# Interface substitutions in a minibinder against a Bacterial toxin 35 domain-containing protein

Target sequence: MYQQSVNDSDEDKPEDDSKETNKTLLLEQSQIYKELDNLSSNKIKHIIEGSKGSDHQWKKLVPNKNWNDIQRIIAEVMETGGDVPYKNTASKVKIINDELVQVVYAKMPNGRIRIGDAWVK

Starting minibinder sequence: LDDDDDDDAFFDDDDDDDPDVQAFLAALLGIVEAAKKNGLTEEEKEQLQRRSDKRIAAFNEKRRAS

Backbone model:
Amino acid sequence: MYQQSVNDSDEDKPEDDSKETNKTLLLEQSQIYKELDNLSSNKIKHIIEGSKGSDHQWKKLVPNKNWNDIQRIIAEVMETGGDVPYKNTASKVKIINDELVQVVYAKMPNGRIRIGDAWVK
Amino acid sequence: LDDDDDDDAFFDDDDDDDPDVQAFLAALLGIVEAAKKNGLTEEEKEQLQRRSDKRIAAFNEKRRAS
């Protein structure tokens, strides 16, 4: 009685990716924080405040607009958000808490991710 | 000389020009705003997030098919 499929069932296992996914998430998070740490002061201020006529609305999620907390949200969106086109580049979009967050980024030819902007819609 | 890029046209705050993308994001935002008015438990927030992820994935599959 040598049924190889005694545990039967696992022919369509969606699970085997979980270990690979964890490693990929850790690597992406480290790279995203590195890119966020490299942003200029002007870029950080623009992400936090937006521009005239375009409030980025971070107070909806981060009442004191603390950059460390905003960074954490941006990194989470980059790691687990869905791809949505943005003009001639790309964005990640995700619901964080109960707000919709969009992070605009570019993928450089060498594979490096450059964060361009981010806001709460 | 080589100043930092401040707010160049590569990254700006304007809505996307593509009407299909604009309509998709508007619909997604509408679902979020309706959920906020009703108040959500943590589990309902997780379900909303999964539904959003599925909608985004479906949107991208449709764009690839076109």

The target was a Bacterial toxin 35 domain-containing protein from Bacillota, or possibly one domain of it. The site consisted largely of strands bearing the nonpolar residues V84, P85, V93, I95 and L100, bordered by charged residues including K94, D98, E99 and K121. The 66-residue binder laid two helices on this surface, while its acidic N-terminal loop reached target H46, Y86 and K87.

All structures and binding outcomes were computational predictions, not measurements. Each candidate was made from the running best, initially the starting design, and every substitution refers to a binder position.

## The acidic loop and helix 1

The first candidate, D15N/F24L, changed a loop aspartate that grazed target K87 and a helix 1 phenylalanine that grazed target V84. Its predicted affinity came out ahead of the starting design's, and it became the running best. N15 hydrogen-bonded to target K121 and L24 settled against V84, so either substitution could have supplied the gain.

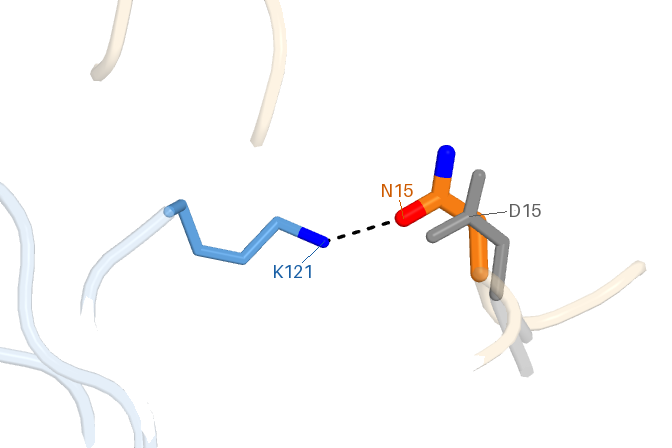
D15N beside target K121, with the old side chain in gray, the new one in orange and target residues in blue. Each close-up shows one of several predicted models, with close polar atoms joined by dashes; only those that persist from model to model count as bonds in the text.

D16K/L24F/L28N replaced the loop aspartate bonded to the backbone of target K87 and the helix 1 leucines resting on target V84 and L100. Versus the running best, this variant was predicted to be a far weaker binder. It could not be placed reliably on the target, perhaps because of the charge reversal or the polar amide facing L100.

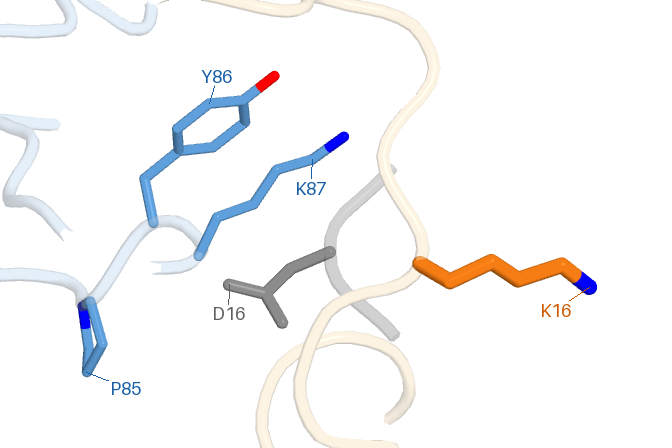
D16K with target P85, Y86 and K87, the variant superimposed on the earlier design's pose.

L29F enlarged a helix 1 residue touching target L100 and K121. It was expected to bind about as tightly as the running best and was not retained. The ring kept only the K121 contact, suggesting that this position need not reach L100.

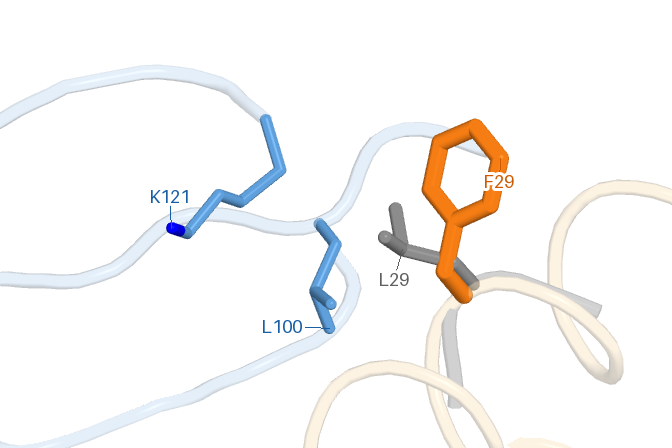
L29F with target L100 and K121.

## The loop and helix 2

F11L/K45Y/I56E altered a loop contact with target H46 and D117, a helix 2 salt bridge to target D98, and helix 2 packing against target G82 and V84. Its computed affinity fell far behind that of the running best. No dependable binding pose emerged. A carboxylate facing a nonpolar patch was a plausible cause, although I56E was not examined alone.

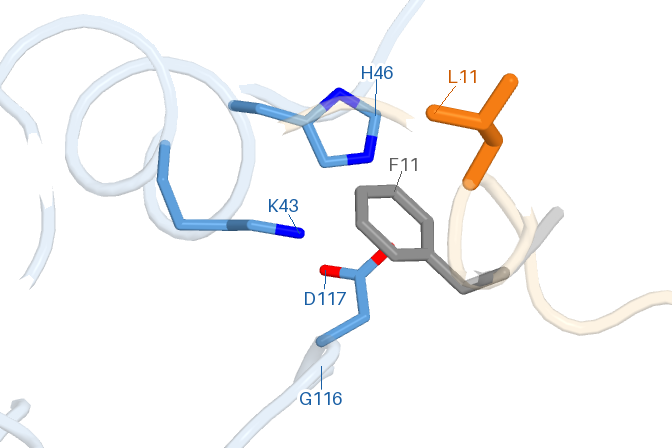
F11L with target K43, H46, G116 and D117.

F11N exchanged the loop ring lying on target H46 and D117 for a small amide. The variant was predicted to be about as good a binder as the running best, which stayed unchanged. N11 made no persistent contact, implying that the ring's packing contributed little in this design.

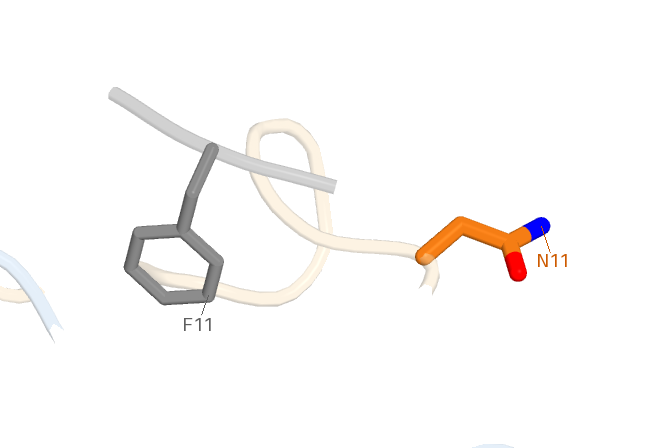
F11N, with the old binder superimposed on the new pose and no target residue near enough to draw.

Q49H changed a helix 2 glutamine that lay against target K94 and I95. The variant was expected to bind more tightly than the running best and was carried forward. H49 stayed on I95 and added a hydrogen bond to target D98, probably because an imidazole can both cover a nonpolar side chain and donate to a carboxylate.

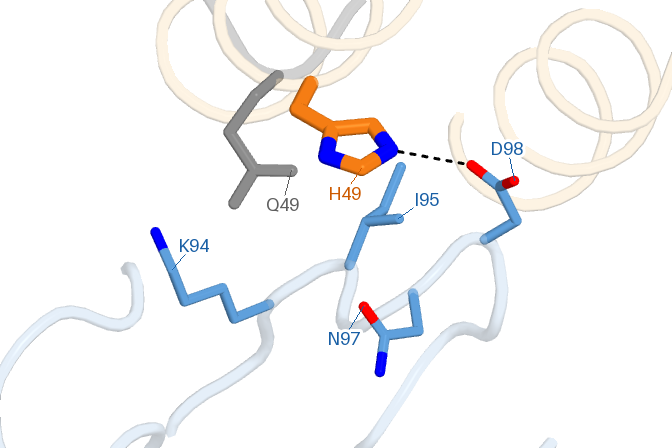
Q49H with target K94, I95, N97 and D98.

In D6N/F11L, the original loop aspartate had only brushed target K43, while F11 had made a backbone hydrogen bond to target H46 and touched D117. Predicted affinity came out about even with the running best, and neither substitution was kept. N6 had no stable contact, and L11 merely skimmed target S51 and S54. Binder L25 gained packing on target V93, and D14 replaced N15 as a partner of target K121, suggesting a loop able to trade contacts at little cost.

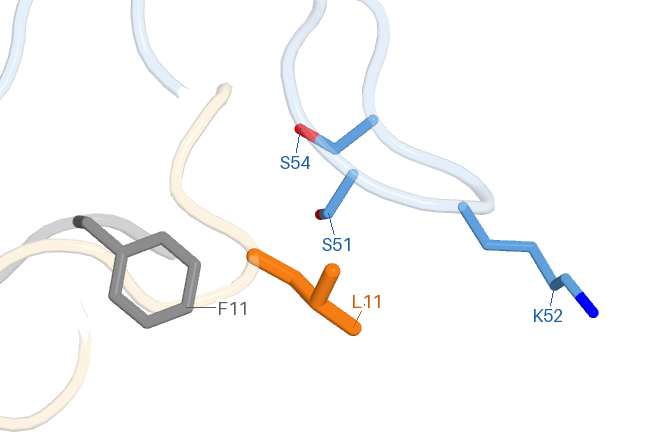
F11L with target S51, K52 and S54, the old binder superimposed on the new pose.

## The face of helix 1

L25M replaced a leucine in glancing contact with target V84, V93, L100, Q102 and K121. Versus the running best, it was predicted to be the stronger binder, and it was adopted. M25 packed against V93 and K121, its longer, flexible chain apparently reaching surface that leucine covered loosely. In the loop, F11 gained contact with target T89 and N15 lost its bond to K121.

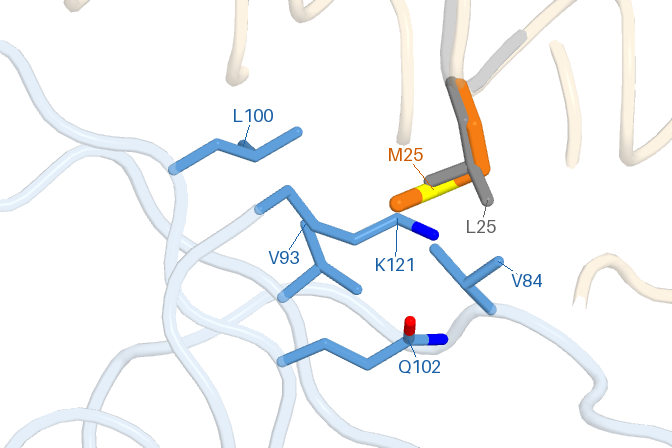
L25M with target V84, V93, L100, Q102 and K121.

V32L lengthened a side chain seated among target I95, E99 and L100. It was expected to bind far more weakly than the running best. L32 kept those contacts and also reached target D98, but binder K45 and H49 lost their polar links to D98, and L48 replaced I31 against I95. The larger residue probably crowded a closely fitted junction.

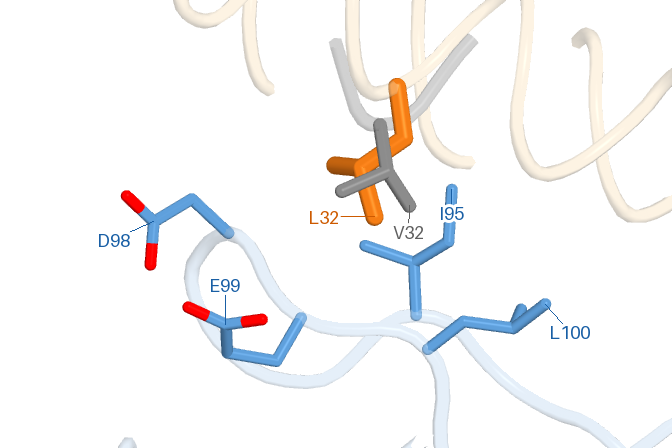
V32L with target I95, D98, E99 and L100.

## The margins of the interface

N60W changed a helix 2 asparagine that touched target D83 and hydrogen-bonded to its backbone. Modelled affinity was roughly level with the running best, so N60 remained. Tryptophan preserved both interactions and reached target P85. That gain may have been offset elsewhere, as binder F11, H49 and S52 lost contacts with target T89, D98 and I95, respectively.

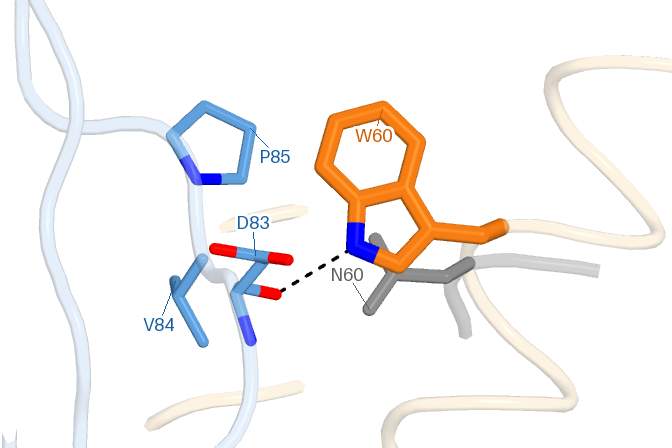
N60W with target D83, V84 and P85.

D5A/F10L/N60S altered a loop aspartate with no regular partner, a loop ring on target K43 and H46, and the asparagine at target D83. The variant was predicted to be about as good a binder as the running best and was not kept. A5 remained free, L10 still touched H46 and S60 still bonded to the D83 backbone, so smaller residues seemed sufficient. Binder D12 lost both a hydrogen bond to H46 and an unfavorable approach to target D117, changes that may have cancelled.

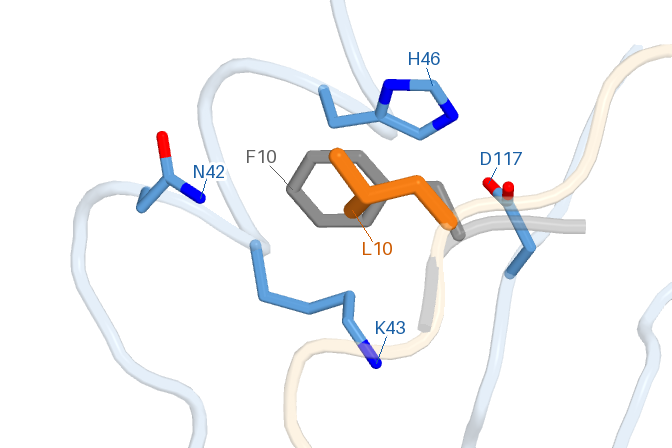
F10L with target N42, K43, H46 and D117.

E33R/K45R/K54E changed three helical charges, of which only K45 had steadily engaged the target, through its salt bridge to D98. The variant was expected to bind more tightly than the running best, and all three substitutions were carried forward. R45 kept the bridge, while R33 and E54 found no lasting partner. The contacts therefore did not explain the gain or assign it to one substitution.

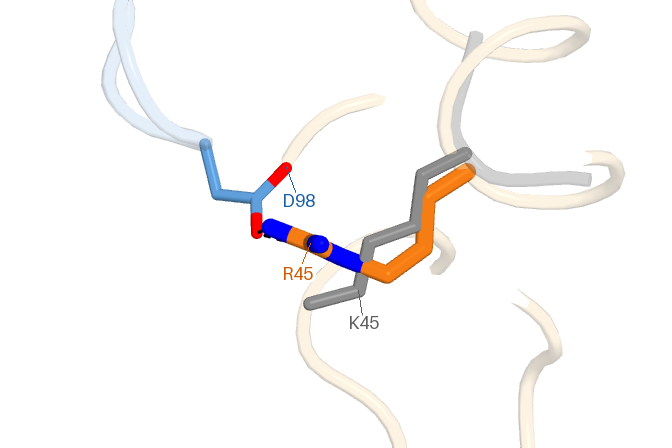
K45R with target D98.

N60H replaced the asparagine bonded to the backbone of target D83. Its predicted affinity came out far behind that of the running best. H60 kept the bond and packed against D83, but binder H49 lost its bond to target D98, and binder D53 its salt bridge to target K94. Helix 2 may have shifted, though bulk alone was an unlikely cause, since tryptophan had been tolerated.

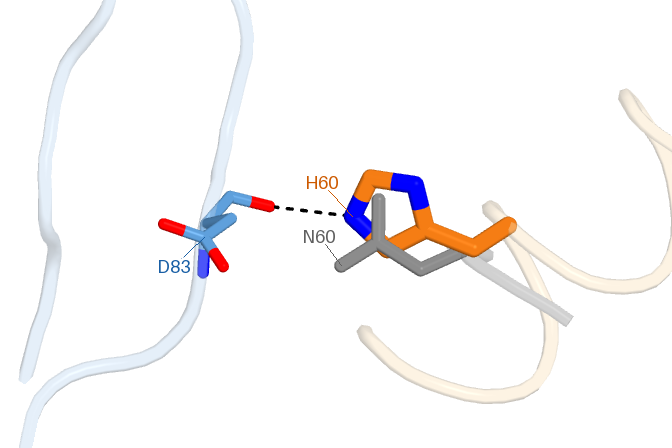
N60H with target D83.

## The helices over target I95 and L100

D2M/L29F/N60H changed an unengaged loop aspartate, the leucine on target L100 and K121, and the asparagine at target D83. Versus the running best, it was predicted to be the weaker binder. M2 stayed free, F29 touched only K121, and H60 engaged D83 as before. The bridge from binder D53 to target K94 was again absent, consistent with a cost from N60H.

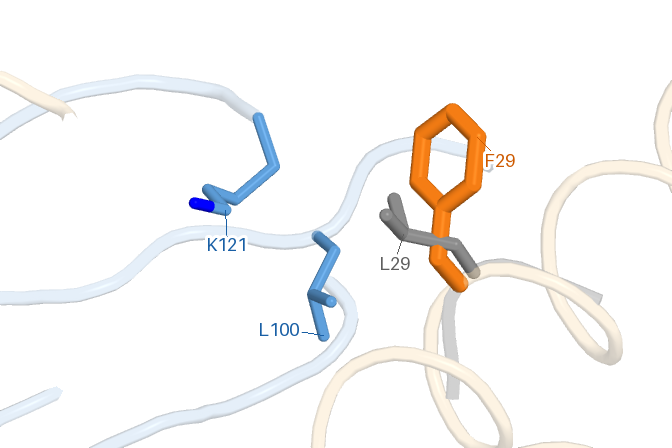
L29F with target L100 and K121.

L28I moved the branch point of a helix 1 side chain resting on target L100. It was expected to bind more weakly than the running best. I28 touched both L100 and target I95, but binder I31 left I95 and D53 lost its bridge to target K94. Branching beside the backbone may have disturbed the seating of the helices.

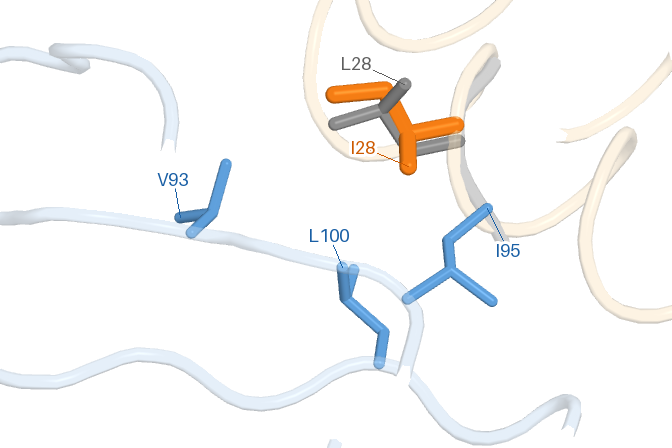
L28I with target V93, I95 and L100.

S52V enlarged a helix 2 serine lying against target I95. Its computed affinity fell far behind that of the running best. V52 still touched I95, as binder L48 now did, but I31 lost that contact and V32 parted from target E99 and L100. The added bulk probably pushed helix 1 away.

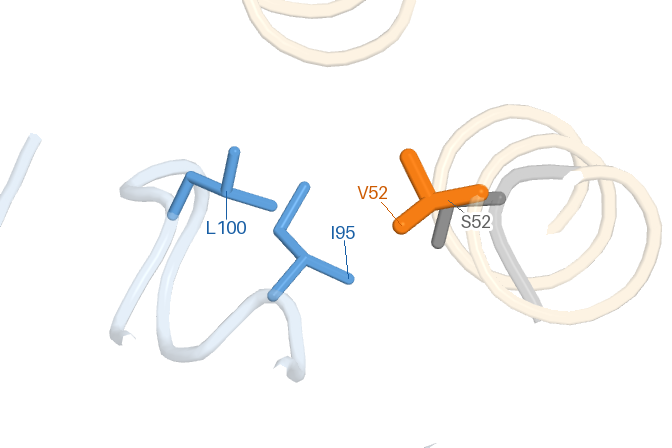
S52V with target I95 and L100.

V32L/E46A changed the valine among target I95, E99 and L100 and a helix 2 glutamate with no consistent target contact. Versus the running best, it was predicted to be a far weaker binder. A46 remained free, while L32 again reached target D98, with loss of the I31 contact with I95 and the H49 bond to D98. The resemblance to V32L alone pointed to crowding at position 32.

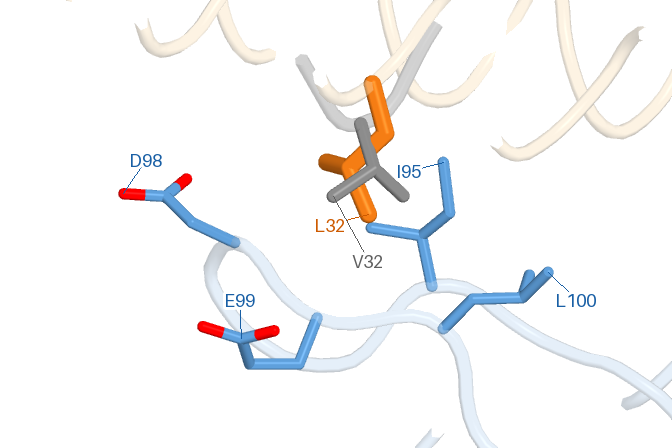
V32L with target I95, D98, E99 and L100.

## The interface as a whole

The best design carried D15N/F24L/L25M/E33R/K45R/Q49H/K54E. It was predicted to bind far better than the starting design, and its interface was modelled with confidence.

Final sequence: LDDDDDDDAFFDDDNDDDPDVQALMAALLGIVRAAKKNGLTEEEREQLHRRSDERIAAFNEKRRAS

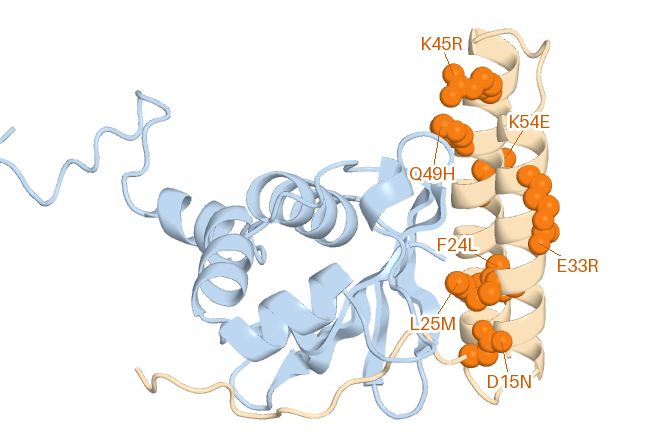
The whole final complex, with the target in pale blue, the binder in pale orange and side chains that differ from the start as orange spheres.

The predictions favored a closely fitted, largely nonpolar helical face over the target's strands. Binder L24 and I56 covered target V84, a flexible M25 reached V93 and K121, and L28 and L29 lay on L100. Binder I31, the compact V32 and the small S52 surrounded target I95. Around this core, the favored design met target D98 with a cation at position 45 and a hydrogen-bonding histidine at 49. It also paired binder K36 with target E99, D53 with K94, and N60 with the D83 backbone.

The loop was more permissive. Although binder F11 finally lay among target Y86, T89, V104 and W119, smaller residues at positions 10 and 11 had been tolerated in earlier designs. The predictions argued against leucine at 32, valine at 52, isoleucine at 28 and histidine at 60 and, less certainly, against polar or charged residues at 28 and 56. Near target I95, they favored preserving the fit of both helices over adding bulk.